# Nanobody variants against the bacterial phosphocarrier protein HPr

The starting design is a 116-residue nanobody (VHH) that sits against a largely helical surface of HPr, the phosphocarrier protein of the bacterial phosphotransferase system.

Target sequence: MPMIKTTITISNRLGLHARPSAKLSKLAGSFPCDVFISNRNGRRINAKSIMGVMMLAAGVGSELEIETSGEREQEAMDALRALIDDKFGEGG

Starting design: QLQLVESGGGLVQAGGSMRLSCAASGTIPPFSMGWHRQAPGKQRELVAKILVVIAFYDDSVKGRFTISRDNTKNTVYLQMNSLKVEDTAVYYCAARLTVRTPKLYWGQGTQVTVSS

All structures and outcomes here come from computation rather than experiment. Numbering runs sequentially along each chain and follows no antibody scheme.

CDR2 supplies most of the contact. Its Val52, Val53 and Ile54 cover the target helix bearing Lys23, Lys26, Leu27 and Ser30, along with the target's Phe31 in the loop beyond. Binder Phe56 lies against target Leu83, Phe88 and Gly89, and binder Lys49 forms a salt bridge with target Asp86. The binder's own Phe31, in CDR1, rests on target Ala79 and Ala82, while Val99 of CDR3 meets target Asp78. Each mutant is built on the running best, which at first is this design.

1. Where V53W is made, the binder's predicted affinity falls steeply. Binder Val53 lies across target Lys26, Leu27 and Ser30, and with tryptophan there the nanobody cannot be placed reliably. I read this as a close approach to the helix, with room for a compact side chain but probably not for an indole. Valine stays.

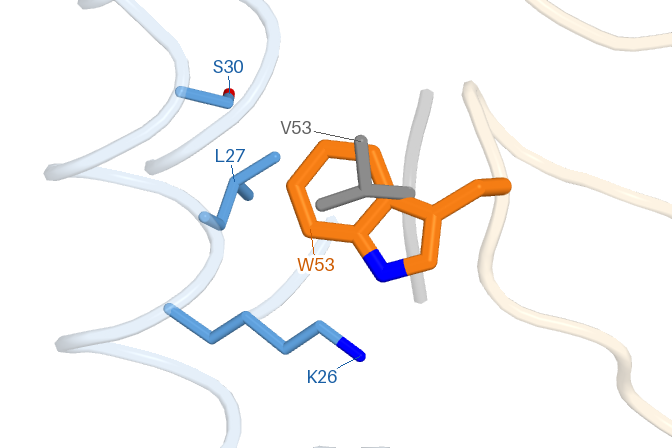
V53W beside target Lys26, Leu27 and Ser30, with the old side chain in gray, the new one in orange and target residues in blue. Dashes in these pictures mark polar contacts in a single prediction; the description keeps to bonds found in a majority of the models.

2. K49Y+V99N is worth a look, because it is predicted to impair binding severely. Binder Lys49 pairs with target Asp86 and binder Val99 leans on target Asp78, whereas the double mutant has no dependable binding geometry. Tyrosine cannot supply the positive charge, and asparagine makes a packing position polar. Either could hurt, and this mutant cannot divide the blame. Neither is kept.

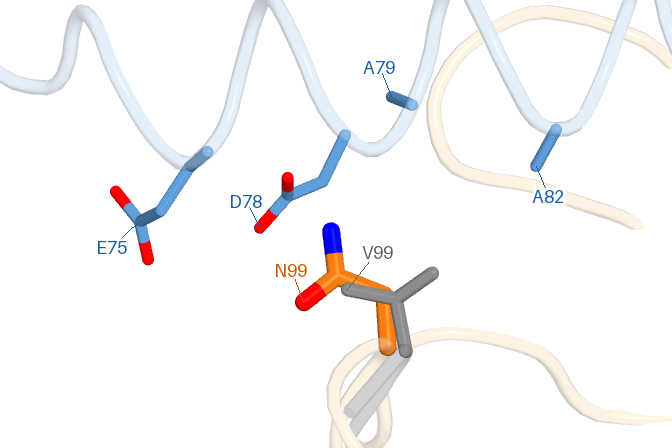
V99N, with the mutant laid onto the earlier design's pose, near target Glu75, Asp78, Ala79 and Ala82.

3. Given V52M, we would expect greatly diminished binding. Binder Val52 nestles against target Leu27 and Phe31, and the methionine mutant yields no trustworthy complex. Both side chains are hydrophobic, so the trouble is more likely shape, with a long, flexible chain standing in for a short, branched one. The running best is unchanged.

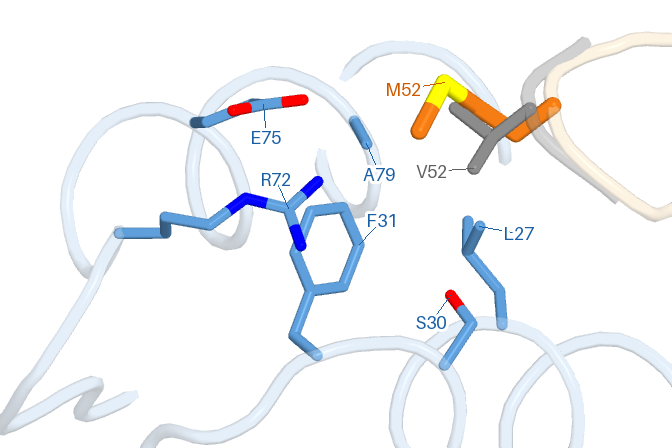
V52M among target Leu27, Ser30, Phe31, Arg72, Glu75 and Ala79.

4. V52S against the running best gives a large predicted advantage to the running best. Serine is small and polar, with little to offer target Leu27 and Phe31, and again the binder's placement is uncertain. Taken with methionine, this suggests that the site needs both a nonpolar surface and something near valine's dimensions.

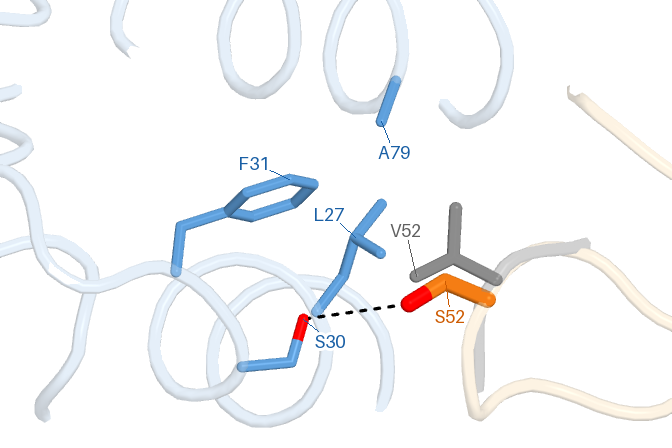
V52S with target Leu27, Ser30, Phe31 and Ala79.

5. Once L51F is introduced, binding is expected to stay about level with the running best. Binder Leu51 only grazes target Leu27, Ala79 and Ala82, while phenylalanine settles onto Ala79, Ala82 and Leu83. Meanwhile the binder's Phe31 loses its contact with target Ala82, so the gain and the loss may cancel. Leucine is retained.

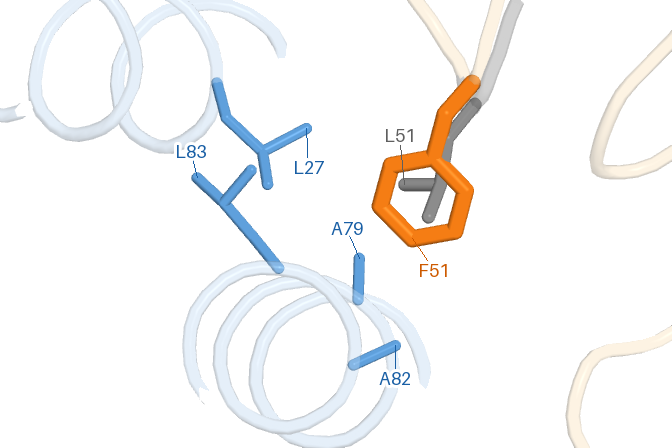
L51F with target Leu27, Ala79, Ala82 and Leu83.

6. Where F56W is made, computed affinity drops sharply. Binder Phe56 sits where the target helix gives way to a loop, touching Leu83, Phe88 and Gly89. Tryptophan is also aromatic, yet no convincing bound arrangement emerges, perhaps because its fused rings are too broad for this corner. Phenylalanine stays.

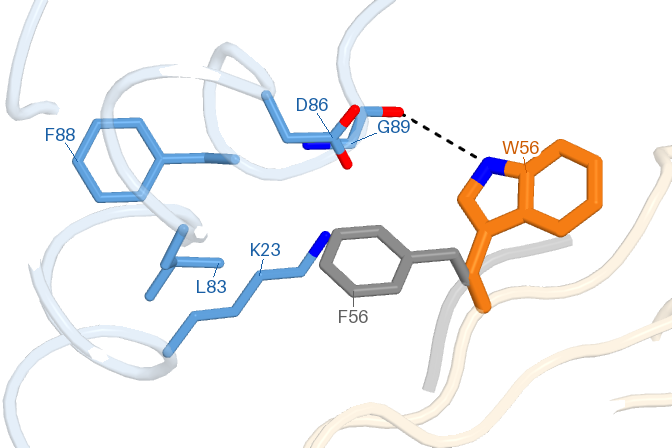
F56W near target Lys23, Leu83, Asp86, Phe88 and Gly89.

7. I54E deserves a look, because it badly impairs modelled binding. Binder Ile54 lies against target Lys23, Lys26 and Leu27, and although those lysines might seem to invite a carboxylate, the glutamate mutant has no well-defined position on the target. Isoleucine probably uses the lysines' hydrocarbon stems, which form a nonpolar patch with Leu27. The replacement is dropped.

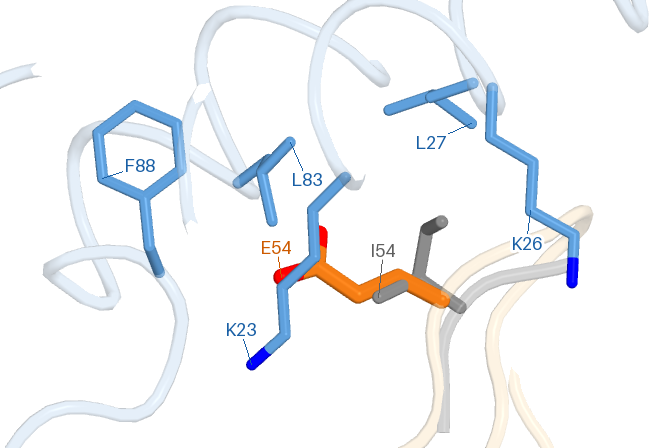
I54E, with the mutant laid onto the earlier design's pose, near target Lys23, Lys26, Leu27, Leu83 and Phe88.

8. Given I54R, the expectation is far weaker binding. Isoleucine's packing on target Lys23, Lys26 and Leu27 gives way to a complex too uncertain to interpret. Repulsion from the lysines could contribute, but since both charges fare badly, the simpler inference is that this position needs a hydrophobic side chain. The binder keeps Ile54.

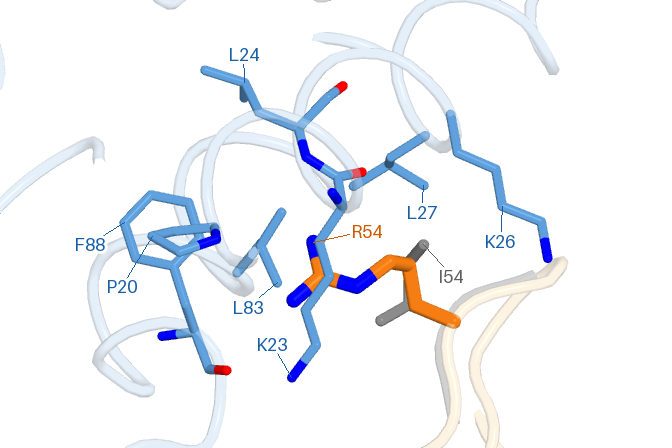
I54R, with the mutant laid onto the earlier design's pose, near target Pro20, Lys23, Leu24, Lys26, Leu27, Leu83 and Phe88.

9. V53Y versus the running best comes out heavily in favor of the running best in predicted binding. Valine fits against target Lys26, Leu27 and Ser30, while tyrosine leaves the binding mode unresolved. Its hydroxyl does not appear to make up for the ring, and as with tryptophan I suspect excess bulk.

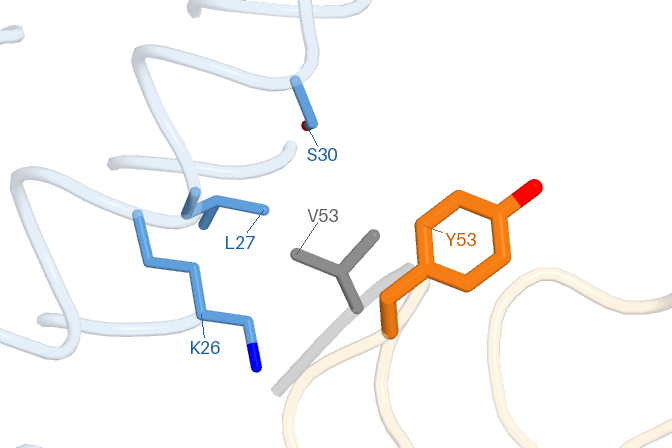
V53Y beside target Lys26, Leu27 and Ser30.

10. Once L51I+R100G is considered, binding is expected to decrease greatly relative to the running best. Binder Leu51 only brushes target Leu27, Ala79 and Ala82, and binder Arg100 hardly reaches target Gln74 and Asp78, yet the mutant cannot be positioned with confidence. Such light contacts do not explain the loss. Altered branching in CDR2 or a more flexible CDR3 might, but the two are not separated here, and both replacements are discarded.

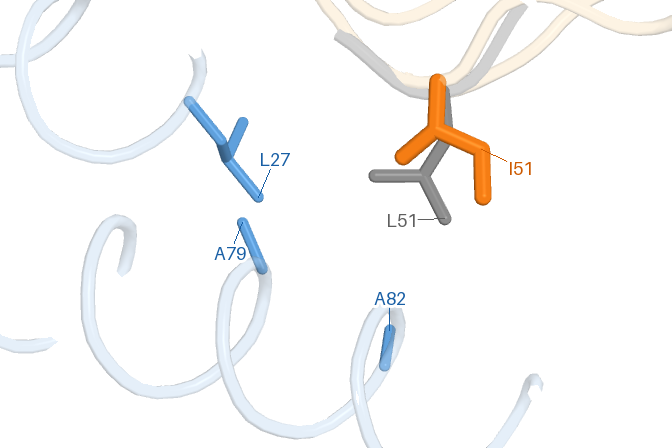
L51I with target Leu27, Ala79 and Ala82.

11. Where V53L+R100A is made, predicted affinity falls a long way. The pair lengthens the side chain resting on target Lys26, Leu27 and Ser30 and removes the binder arginine that skims target Gln74 and Asp78. No reliable complex results. Crowding at binder position 53 would fit the aromatic mutants, but both mutants lacking Arg100 also fare poorly, so the cause remains open. The starting design remains the running best.

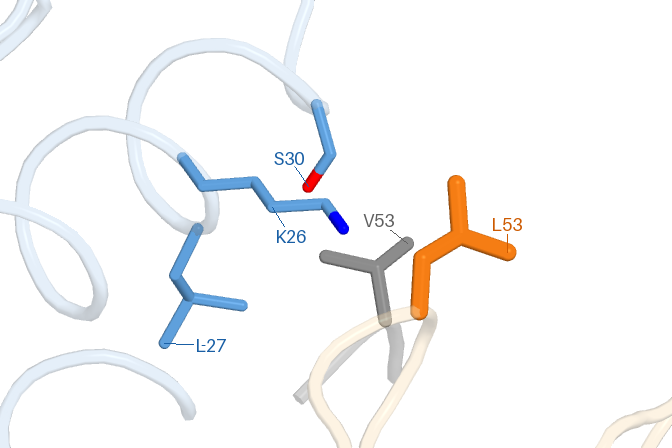
V53L beside target Lys26, Leu27 and Ser30.

12. V99A is worth a look, because it improves predicted binding. Alanine at binder position 99 rests on target Asp78 just as valine does, so the contacts alone do not account for the gain. A methyl group may fit more easily, or cover less of a carboxylate that prefers to stay hydrated. This mutant becomes the running best.

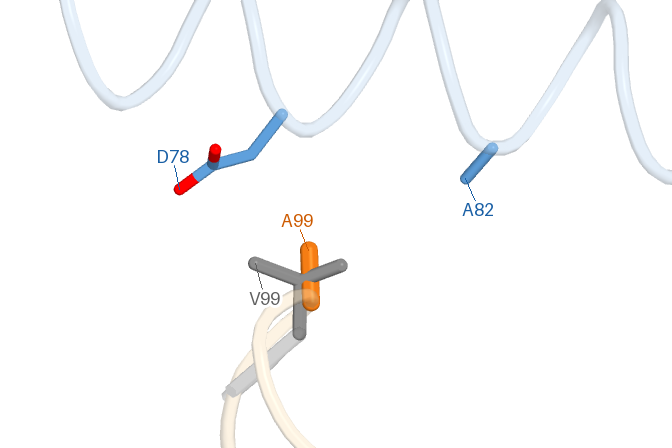
V99A with target Asp78 and Ala82.

13. Given F31L, we would expect improved binding. The binder's Phe31 touches target Ala79 and Ala82, whereas leucine keeps only Ala79, and binder Leu51 now reaches target Leu83. Removing the ring may let CDR2 settle closer to this helix, which would fit the earlier hint from L51F that binder positions 31 and 51 share space. F31L is carried forward with V99A.

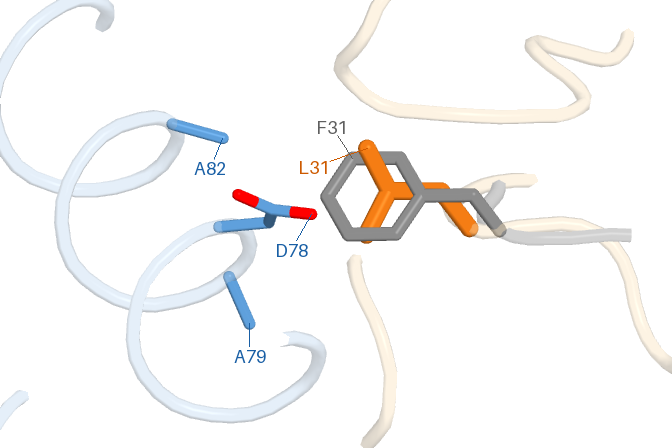
The binder's F31L with target Asp78, Ala79 and Ala82.

14. S32T+A55E against the running best gives the predicted advantage to the mutant. Neither binder position makes a lasting contact with the target, before or after, but binder Leu51 shifts its packing from target Leu83 to Leu27. The effect is presumably indirect, through loop conformation or a longer-range attraction between glutamate and the target's lysines. Neither replacement can be credited alone, and both join the running best.

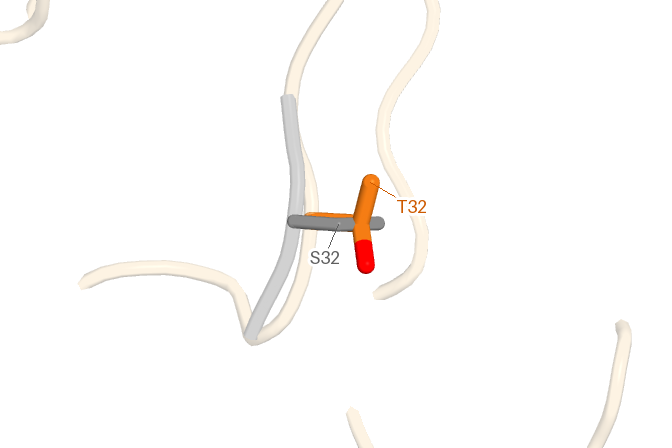
S32T, with no target residue close enough to be drawn.

15. Once K49N is introduced, binding is expected to decrease relative to the running best. The salt bridge to target Asp86 disappears, and the shorter, neutral asparagine finds no stable partner on the target. Binder Phe56 also loses target Phe88, and binder Leu51 moves from target Leu27 back to Leu83. The lysine may therefore help hold the neighboring packing in register as well as supplying charge. It is retained.

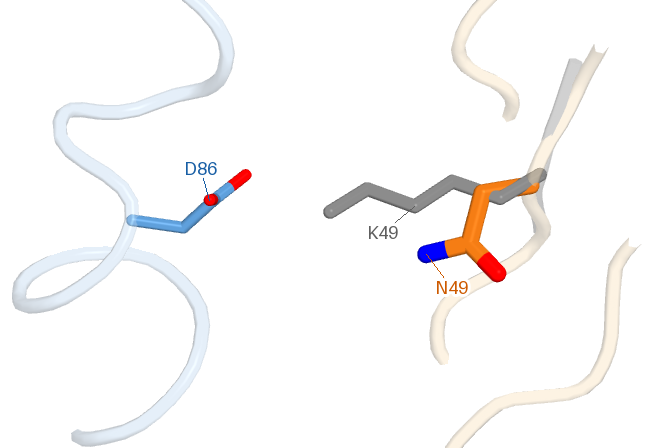
K49N with target Asp86.

16. Where L51V is made, modelled affinity drops steeply. In the running best, binder Leu51 lies against target Leu27 and Ala82, spanning the two helices, while valine scarcely reaches Leu27. Reach seems to matter here, which agrees with the larger phenylalanine being tolerated in the starting design. Branching next to the backbone may also be unwelcome, though isoleucine appears only alongside R100G. Leucine stays.

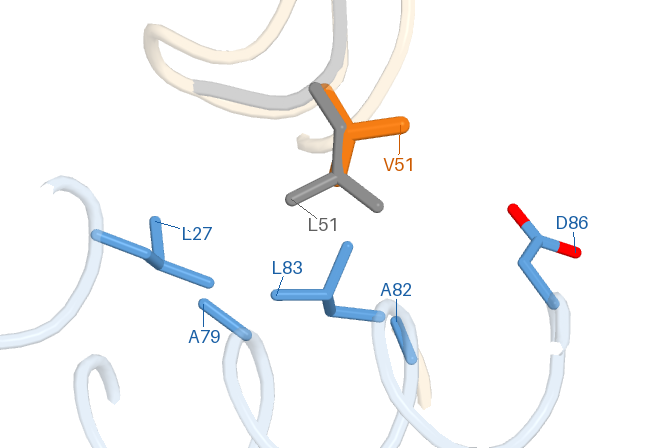
L51V among target Leu27, Ala79, Ala82, Leu83 and Asp86.

The best design overall is mutant 14, which carries F31L+S32T+A55E+V99A. It is predicted to bind far better than the start, and its interface is modelled with confidence.

Final design: QLQLVESGGGLVQAGGSMRLSCAASGTIPPLTMGWHRQAPGKQRELVAKILVVIEFYDDSVKGRFTISRDNTKNTVYLQMNSLKVEDTAVYYCAARLTARTPKLYWGQGTQVTVSS

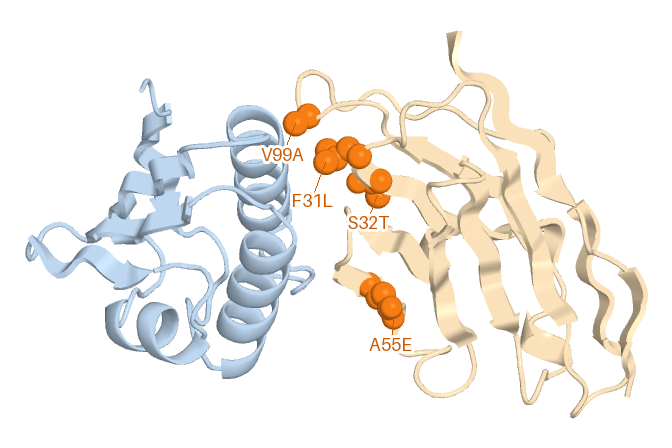
The whole final complex, with the target in pale blue, the binder in pale orange and the side chains that differ from the start as orange spheres.

On this face of HPr, the predictions favor a closely fitted, hydrophobic CDR2. Binder positions 52 and 53 suit compact valines around target Leu27, and position 54 suits isoleucine against Leu27 and the neighboring lysines. Position 51 needs a nonpolar side chain with enough reach, as leucine has between target Leu27 and Ala82. Position 56 suits phenylalanine, which in the final design touches target Lys23 as well as Leu83, Phe88 and Gly89. Beside this patch, the predictions favor a lysine at binder position 49 to pair with target Asp86.

At the edge they favor smaller nonpolar side chains, with binder Leu31 on target Ala79 and binder Ala99 on target Asp78. Binder Thr32 and Glu55 are favored as a pair, without direct contact. In the binder, the changes to avoid are aromatic bulk at 53, tryptophan at 56, either charge at 54, a longer or a polar residue at 52, shortening at 51 and loss of the charge at 49. Binder Arg100 is prudent to keep, although its own contribution is never isolated.